# Shaping a minibinder against propane 2-monooxygenase

A tyrosine, offering both a ring to lean on and a hydroxyl to bond with, heads one helix of this site on bacterial propane 2-monooxygenase.

Target: MTNPQATPRSRQRALKTWSAFGNLGRRPTEYEILTHGLNHTTGRPVPLEMGPDVHGNVWLREHRDATRLRCADWDAFRDPDAMTYGKYVAQQDDQETYVEGLLEQFEREDHDATLGSEAVALLRRALAPSRYLAHGQQMLSAYLQQLASSSYVANCAAFQTADQLRRVQLTAYRTTQLRSAHPRAGFATGERQDWEGADDWQPIRRAVELALVEFDWDRAFVVTNLVVKPVADLLTLSELGRQCAEAGARLDALILENLWIDAQRGWRWTAALTRFLLADEANREVLQGHLDEFAPLGDAMAGSGGRLLATGSGRDAAEIAAAVRTRWGALLAEAGLATAAGPGAGRL

Starting 86-residue minibinder: HHFFFFSDKDTYQIYLFFIIRFFKRFLLRFSRRDNSPRSQKYDEKLLKRMLSQVRQFPSPGFDPEDVLRLFEEILEFFERHFFDHR

Computed backbone of the complex, before any changes:
């Protein structure tokens, strides 16, 4: 009995799709069709890619293979958002259109000129230098994307990388607008000095720089996605957004809320991958051990971040730091881990 | 502050390789699977963001103009092979 849809060309295309998935036992989703097999090849020559013996590809294979995590099938992992390039582009276009509308409206209202000294100081010390943090997170995420063992993981890290590029651009744009409105506040000229020298930025900078030298997949994933990024995003998107709203920096509160949507998506795939790996209980010792080793970095970030974000009219530094530590601990617990070496509450 | 001078040439070369490779993978995926006007607009925006980084965050041991030229050569290659031949 012949299948009416089984013309030579239609059957050939269908066989390629099903053949790539083997005996899946069901029709693959559009997400699976668009994602499967898209991670780049490091071990053999392919067009438009560097050869297998170049330093970068040797490096990637060595540090991918150095992972202590066990996984029988990395291609079994699925992004809980089922994010494809087309979906990502559409969501980004909607989010960016919304922010562009905010920028136009608040410019017509001369919002930046009406900011009080507390709001200007907060934006100057915490918002403007944060583009250096986003740049560091972009580097970390791009590295994870290159090391990933499946296209499903690689795509998550790729969209996480693109999120940081948007954040860098948007933060720089706001910094330029704030310079125009407050030309003596040090916007657009002081940010590198703060990142490299301001006391309350140094524990955050240190955490990023230590993460940048963790080259094995398992360590890079834990230090980046379970420690540095979630704490940084809680501080510089979520808690900074609240502090901006309280200080009258309404535009930046709304922008940071929009950027927080990206951070929440980044956490969802992070938690999902962590739970996927914990299905093999041998991986618990590896993941929890690395987390316990790196957790002091996240704790130091929360403390200095609390001081960075505190204003005279809002929560004090200790309250903000405690909120970040509590929220970070809750995220780790959601992913199936504990803060064994952290500052106390939320252990187990 | 030895940790805060994490900018040796070999480490930057590794991250530059991965940034370039990330960008190539986005272009290859998009030009082969989705070349709508919205996706092309996003690809151009992504390129601008990547090039802007070179100017914003200069690395010790690398001339920013050499890094910018490398990115532009990669874009020109992809425009010739994926965008101009459609």
């Amino acid at each position: 009995m012949t299948n009416p849809q089984a013309t030579p060309r239609s059957r050939q295309r269908a066989l390629k799709t099903w053949s790539a998935f083997g005996n899946l036992g069901r029709r693959p989703t559009e997400y699976e069709i668009l994602t499967h097999g898209l991670n780049h090849t490091t071990g053999r020559p392919v067009p438009l890619e560097m050869g297998p013996d170049v330093h970068g590809n040797v490096w990637l294979r060595e540090h991918r293979d150095a992972t202590r995590l066990r996984c029988a099938d990395w291609d079994a992992f699925r992004d809980p958002d089922a994010m494809t390039y087309g979906k990502y582009v559409a969501q980004q276009d909607d989010q960016e259109t919304y922010v562009e509308g905010l920028l136009e409206q608040f410019e017509r209202e001369d919002h930046d000129a009406t900011l009080g000294s507390e709001a200007v100081a907060l934006l100057r010390r915490a918002l403007a230098p944060s583009r250096y943090l986003a740049h560091g997170q972009q580097m970390l995420s791009a590295y994870l994307q290159q090391l990933a063992s499946s296209s499903y993981v690689a795509n998550c890290a790729a969209f996480q990388t693109a999120d940081q590029l948007r954040r860098v651009q948007l933060t720089a744009y706001r910094t330029t607008q704030l310079r125009s409105a407050h030309p003596r506040a040090g916007f657009a000229t002081g940010e590198r000095q703060d990142w490299e020298g301001a006391d309350d930025w140094q524990p955050i900078r240190r955490a990023v720089e230590l993460a940048l030298v963790e080259f094995d997949w398992d360590r890079a994933f834990v230090v980046t996605n379970l420690v540095v990024k979630p704490v940084a995003d809680l501080l510089t998107l979520s808690e900074l957004g609240r502090q901006c709203a309280e200080a009258g920096a309404r535009l930046d509160a709304l922008i940071l809320e929009n950027l927080w949507i990206d951070a929440q998506r980044g956490w969802r795939w992070t938690a999902a991958l962590t739970r996927f790996l914990l299905a093999d209980e041998a991986n618990r010792e590896v993941l929890q051990g690395h987390l316990d080793e790196f957790a002091p970095l996240g704790d130091a970030m929360a403390g200095s971040g609390g001081r960075l974000l505190a204003t005279g009219s809002g929560r004090d530094a200790a309250e903000i730091a405690a909120a970040v530590r509590t929220r970070w601990g809750a995220l780790l617990a959601e992913a199936g881990l504990a803060t064994a070496a952290g500052p106390g509450a939320g252990r187990l | 502050h030895h940790f805060f001078f994490f900018s040796d040439k070999d480490t930057y070369q590794i991250y530059l390789f991965f940034i370039i490779r990330f960008f190539k993978r986005f272009l290859l995926r998009f030009s082969r699977r989705d070349n709508s006007p919205r996706s092309q607009k996003y690809d151009e925006k992504l390129l601008k963001r990547m090039l802007s980084q070179v100017r914003q965050f200069p690395s010790p041991g690398f001339d920013p103009e050499d890094v910018l030229r490398l990115f532009e050569e990669i874009l020109e290659f992809f425009e010739r092979h994926f965008f101009d031949h459609r």

That tyrosine is the target's Tyr85. All structures and effects on binding here are computed, judged from predicted interfaces rather than measured. Each variant carries replacements in the template, the best binder so far.

## The first helix and the loops

Q: What does Arg25→Gln + Pro58→Glu do?

A: Computed binding goes down sharply. The binder's Arg25 forms a salt bridge with target Glu49 and a hydrogen bond to the Leu38 backbone; glutamine trades both for a bond to Gln146. Binder position 58 has no lasting contact either way.

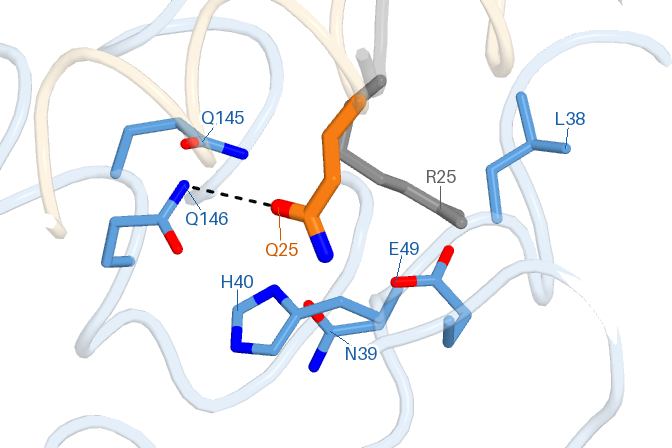
Arg25→Gln, old side chain gray and new orange, with target residues including Leu38, Glu49 and Gln146 in blue. Only one of the repeated predictions is pictured each time, with dashes for its possible hydrogen bonds; the discussion ignores those that don't recur across predictions.

Q: How about Phe6→Ile + Lys24→Arg + Phe57→Leu?

A: It ranks far worse. In the template, Phe6 touches target Val213, Lys24 bonds to the target's Leu48 backbone, and Phe57 nestles among target Arg131, Tyr132, His135 and Val168. The variant cannot be placed reliably, so its contacts are unknown.

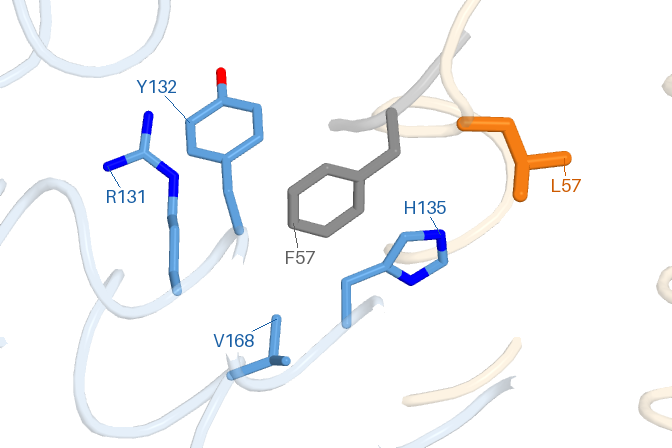
Phe57→Leu beside target Arg131, Tyr132, His135 and Val168.

Q: What follows from Arg21→Glu + Arg25→Tyr + Asp43→Gln?

A: This is expected to enhance affinity and becomes the template. Tyr25 lies against target Leu38, Asn39 and Gln145 and hydrogen-bonds to Asn155. That may outweigh the apparent costs: both arginines' salt bridges to target Glu49 vanish, Glu21 brings like charge near it, and Gln43 loses the bond to target Tyr85.

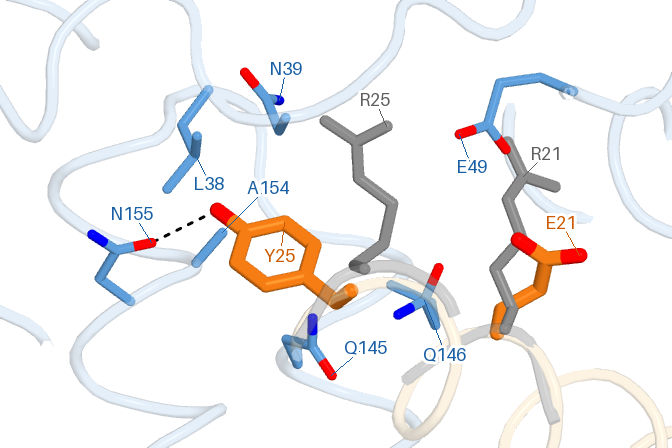
Arg25→Tyr + Arg21→Glu near target Leu38, Glu49 and Asn155.

Q: And Phe17→Met + Asp34→Phe + Tyr42→Met + Phe57→Met?

A: The set is computed to be highly unfavorable, with no dependable placement. Three rings that touch the target, including Tyr42 against its Tyr88 and Val89, become flexible chains, while a ring replaces the aspartate beside target Tyr85. Lost shape fit is a plausible cause.

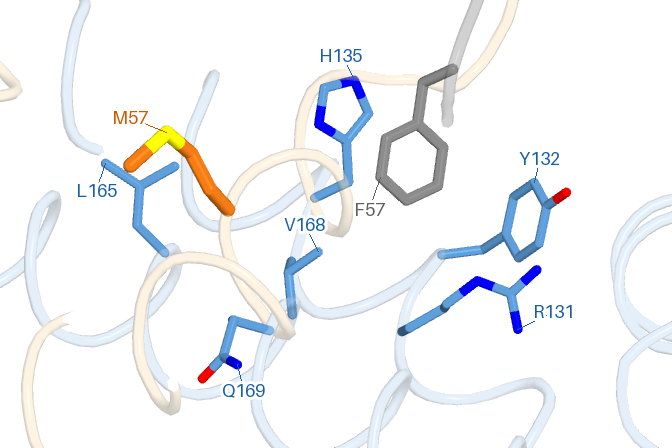
Phe57→Met, overlaid on the earlier pose, near target Tyr132, His135 and Val168.

Q: Where does Phe5→Gly + Phe18→Val + Ile19→Tyr + Leu46→Val land?

A: It ranks better, and all four carry forward. Val18 gives up target Trp59 and Leu60 but adds Ala142, while Tyr19 rests on target Gln138 and Met139, which isoleucine only grazes. Gly5 sheds broad packing, and position 46 stays marginal. The first helix may fit better, though no replacement is isolated.

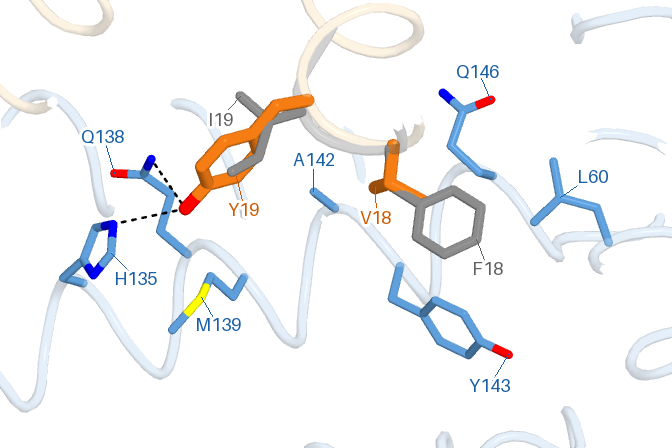
Phe18→Val + Ile19→Tyr facing target Gln138, Met139, Ala142 and Tyr143.

Q: What happens with Phe6→Tyr + Ile14→Leu?

A: Computed binding is essentially unchanged, so the template stays. Leu14 keeps target Trp59 and exchanges Gly56 for Phe215, while Tyr6 leaves target Leu212. These small shifts may cancel.

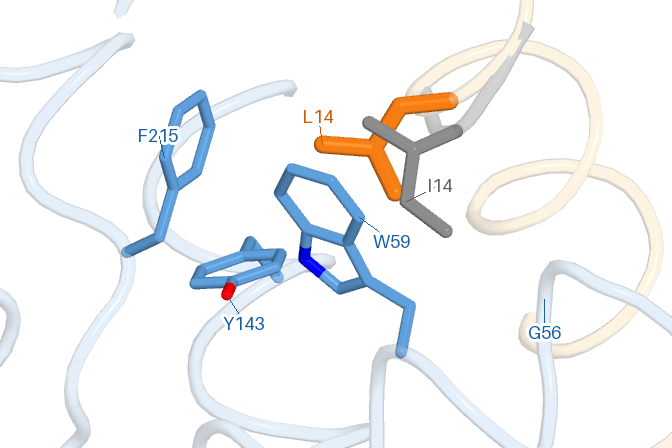
Ile14→Leu with target Gly56, Trp59 and Phe215.

Q: How does Phe4→Leu + Ile20→Val + Gln56→Lys fare?

A: It is predicted to destabilize the complex. Leu4 finds target Leu210, and position 20 still lacks steady contact. Lys56 loses glutamine's hydrogen bond to target Arg131, and a positive side chain probably suits that neighbor poorly.

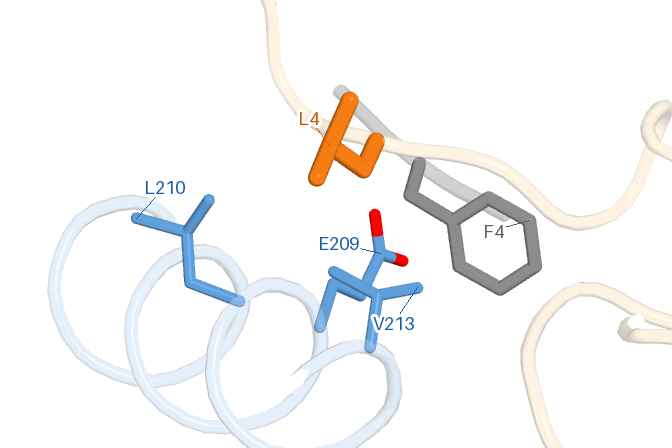
Phe4→Leu near target Glu209, Leu210 and Val213.

## Across the first and second helices

Q: What should we expect of Phe17→Tyr + Val18→Ile + Tyr25→Met + Arg49→Leu?

A: Computed binding goes down steeply, and the binder shifts. Tyr17 gains a bond to target Asn57, and Ile18 reaches target Leu60. However, Met25 cannot keep the bond to target Asn155, nor Leu49 the salt bridge to target Glu96. Those polar losses may dominate.

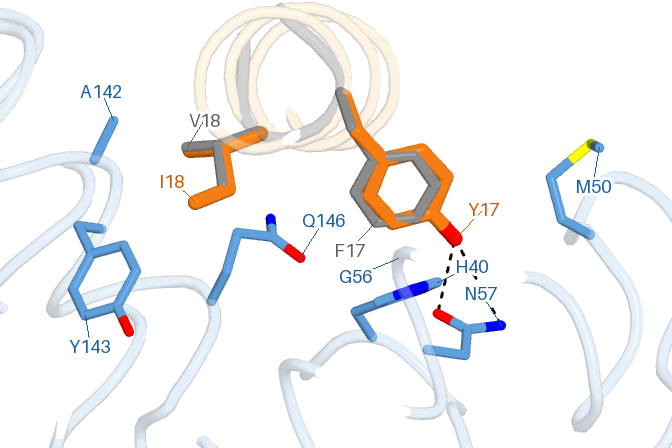
Phe17→Tyr + Val18→Ile near target Met50, Asn57 and Tyr143.

Q: What about Arg29→Val + Arg49→Asn?

A: The pair is expected to reduce affinity. Both positions retain some packing, but Val29 on the first helix loses a salt bridge to target Glu49, and Asn49 on the second loses one to target Glu96. These acids appear to favor long, positive partners.

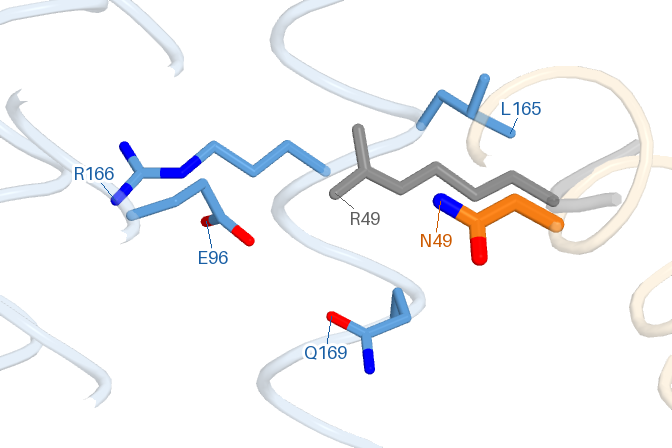
Arg49→Asn beside target Glu96, Leu165 and Gln169.

Q: Which way does Phe57→Trp + Phe82→Tyr go?

A: It ranks worse. Tyr82, on the third helix, still meets target Leu48. The loop's Trp57 leaves the pocket around target Tyr132 and His135 for Ala172, suggesting that the larger ring does not fit.

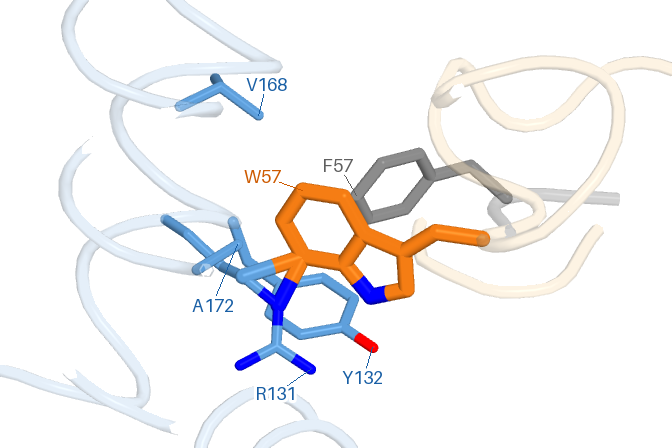
Phe57→Trp, with the old binder overlaid on the new pose, near target Tyr132 and Ala172.

Q: What comes of Tyr15→Trp + Phe30→Gln?

A: This is predicted to destabilize the complex greatly. On the first helix, Trp15 keeps target Met139 but loses Tyr143 and Leu212, including a hydrogen bond to the latter's backbone. Gln30 bonds to target Asn155 while surrendering Leu38 and Phe159. Either loss could matter.

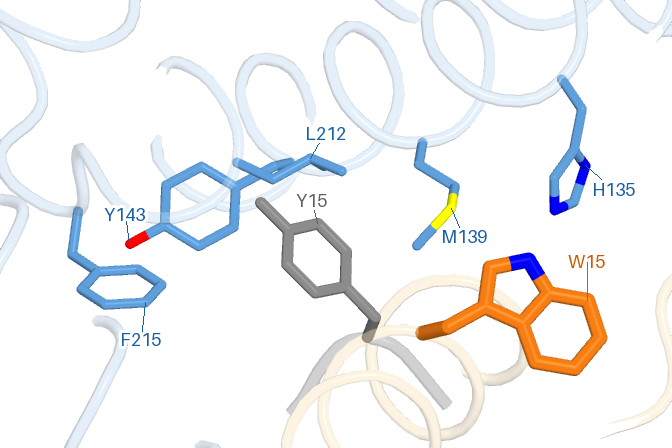
Tyr15→Trp among target Met139, Tyr143 and Leu212.

Q: And Ile14→Met + Arg49→Lys + Gln53→Phe + Phe57→Tyr?

A: The combination is computed to be strongly unfavorable. Met14 keeps target Trp59, but Lys49, though positive, misses target Glu96. Phe53 loses the bond to target Gln138, and Tyr57 merely brushes target Tyr132. Similar chemistry apparently does not guarantee similar geometry.

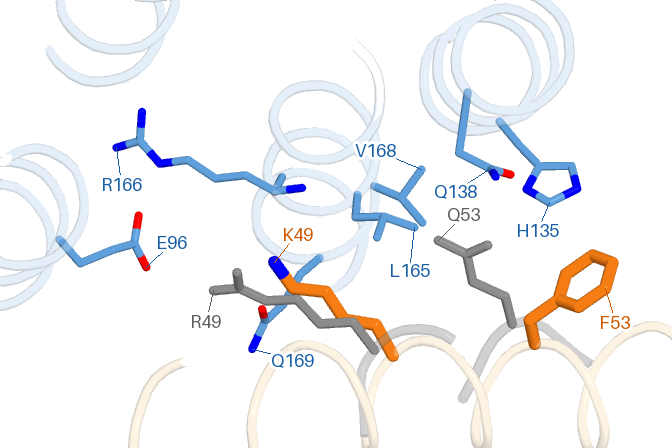
Arg49→Lys + Gln53→Phe near target Glu96, His135, Gln138 and Gln169.

Q: How does Tyr15→His + Phe30→Asn compare?

A: Computed binding goes up, making this the template. Unlike tryptophan, His15 preserves tyrosine's packing and its bond to the target's Leu212 backbone. Asn30 bonds to target Asn155, as glutamine does, but also keeps Leu38. Compact polar side chains seem to suit these spots, though their separate contributions are unknown.

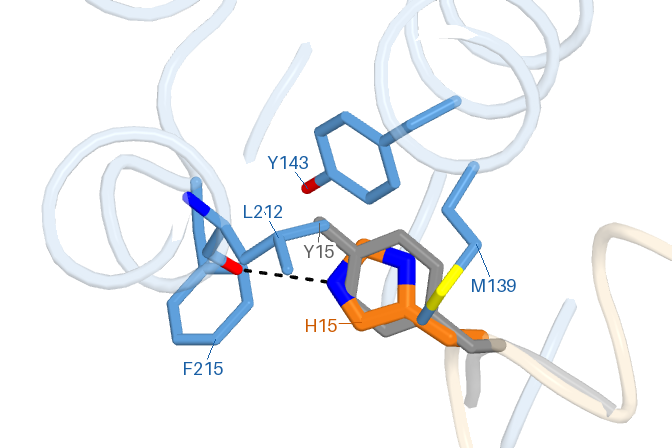
Tyr15→His among target Met139, Tyr143 and Leu212.

Q: What is the effect of Thr11→Gln + Tyr19→Ile + Lys45→Arg?

A: The variant ranks worse. Gln11 adds target Val213, Ile19 keeps target Gln138, and Arg45 adds a salt bridge to target Glu100, so the local contacts do not explain it. Elsewhere, the binder's Tyr25 and Asn30 slip off target Leu38, which may contribute.

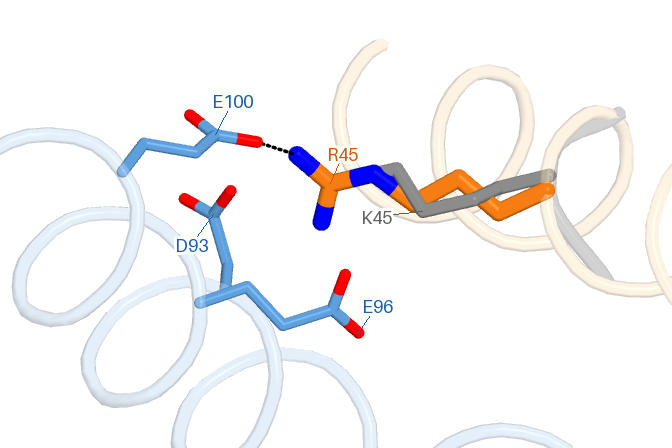
Lys45→Arg near target Asp93, Glu96 and Glu100.

## The whole interface

The best design carries Phe5→Gly + Tyr15→His + Phe18→Val + Ile19→Tyr + Arg21→Glu + Arg25→Tyr + Phe30→Asn + Asp43→Gln + Leu46→Val. It ranks far better than the start, with a confidently predicted interface.

Its sequence: HHFFGFSDKDTYQIHLFVYIEFFKYFLLRNSRRDNSPRSQKYQEKVLKRMLSQVRQFPSPGFDPEDVLRLFEEILEFFERHFFDHR

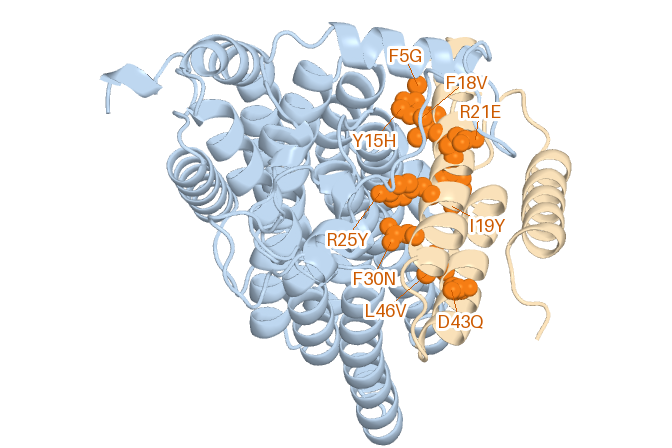
The final complex, target pale blue and binder pale orange, with side chains that differ from the start as orange spheres.

Because replacements come in groups, preferences at single positions are inferences. Along the binder's first helix, the predictions favor a modest ring at 15 that bonds to the target's Leu212 backbone, and a small hydrophobic residue at 18 beside tyrosine at 19. Tyr25 and Asn30 both hydrogen-bond to target Asn155, while the unvaried Phe22 and Phe26 cover the surface around target Ala158 and Tyr85.

The predictions also favor arginines at binder positions 29 and 49, facing target Glu49 and Glu96, hydrogen-bonding glutamines at 53 and 56, and phenylalanine at 57, in the pocket by target Tyr132 and His135. They argue against tryptophan at 15, glutamine or methionine at 25, shortening those arginines, and replacing Phe57 even with another aromatic residue.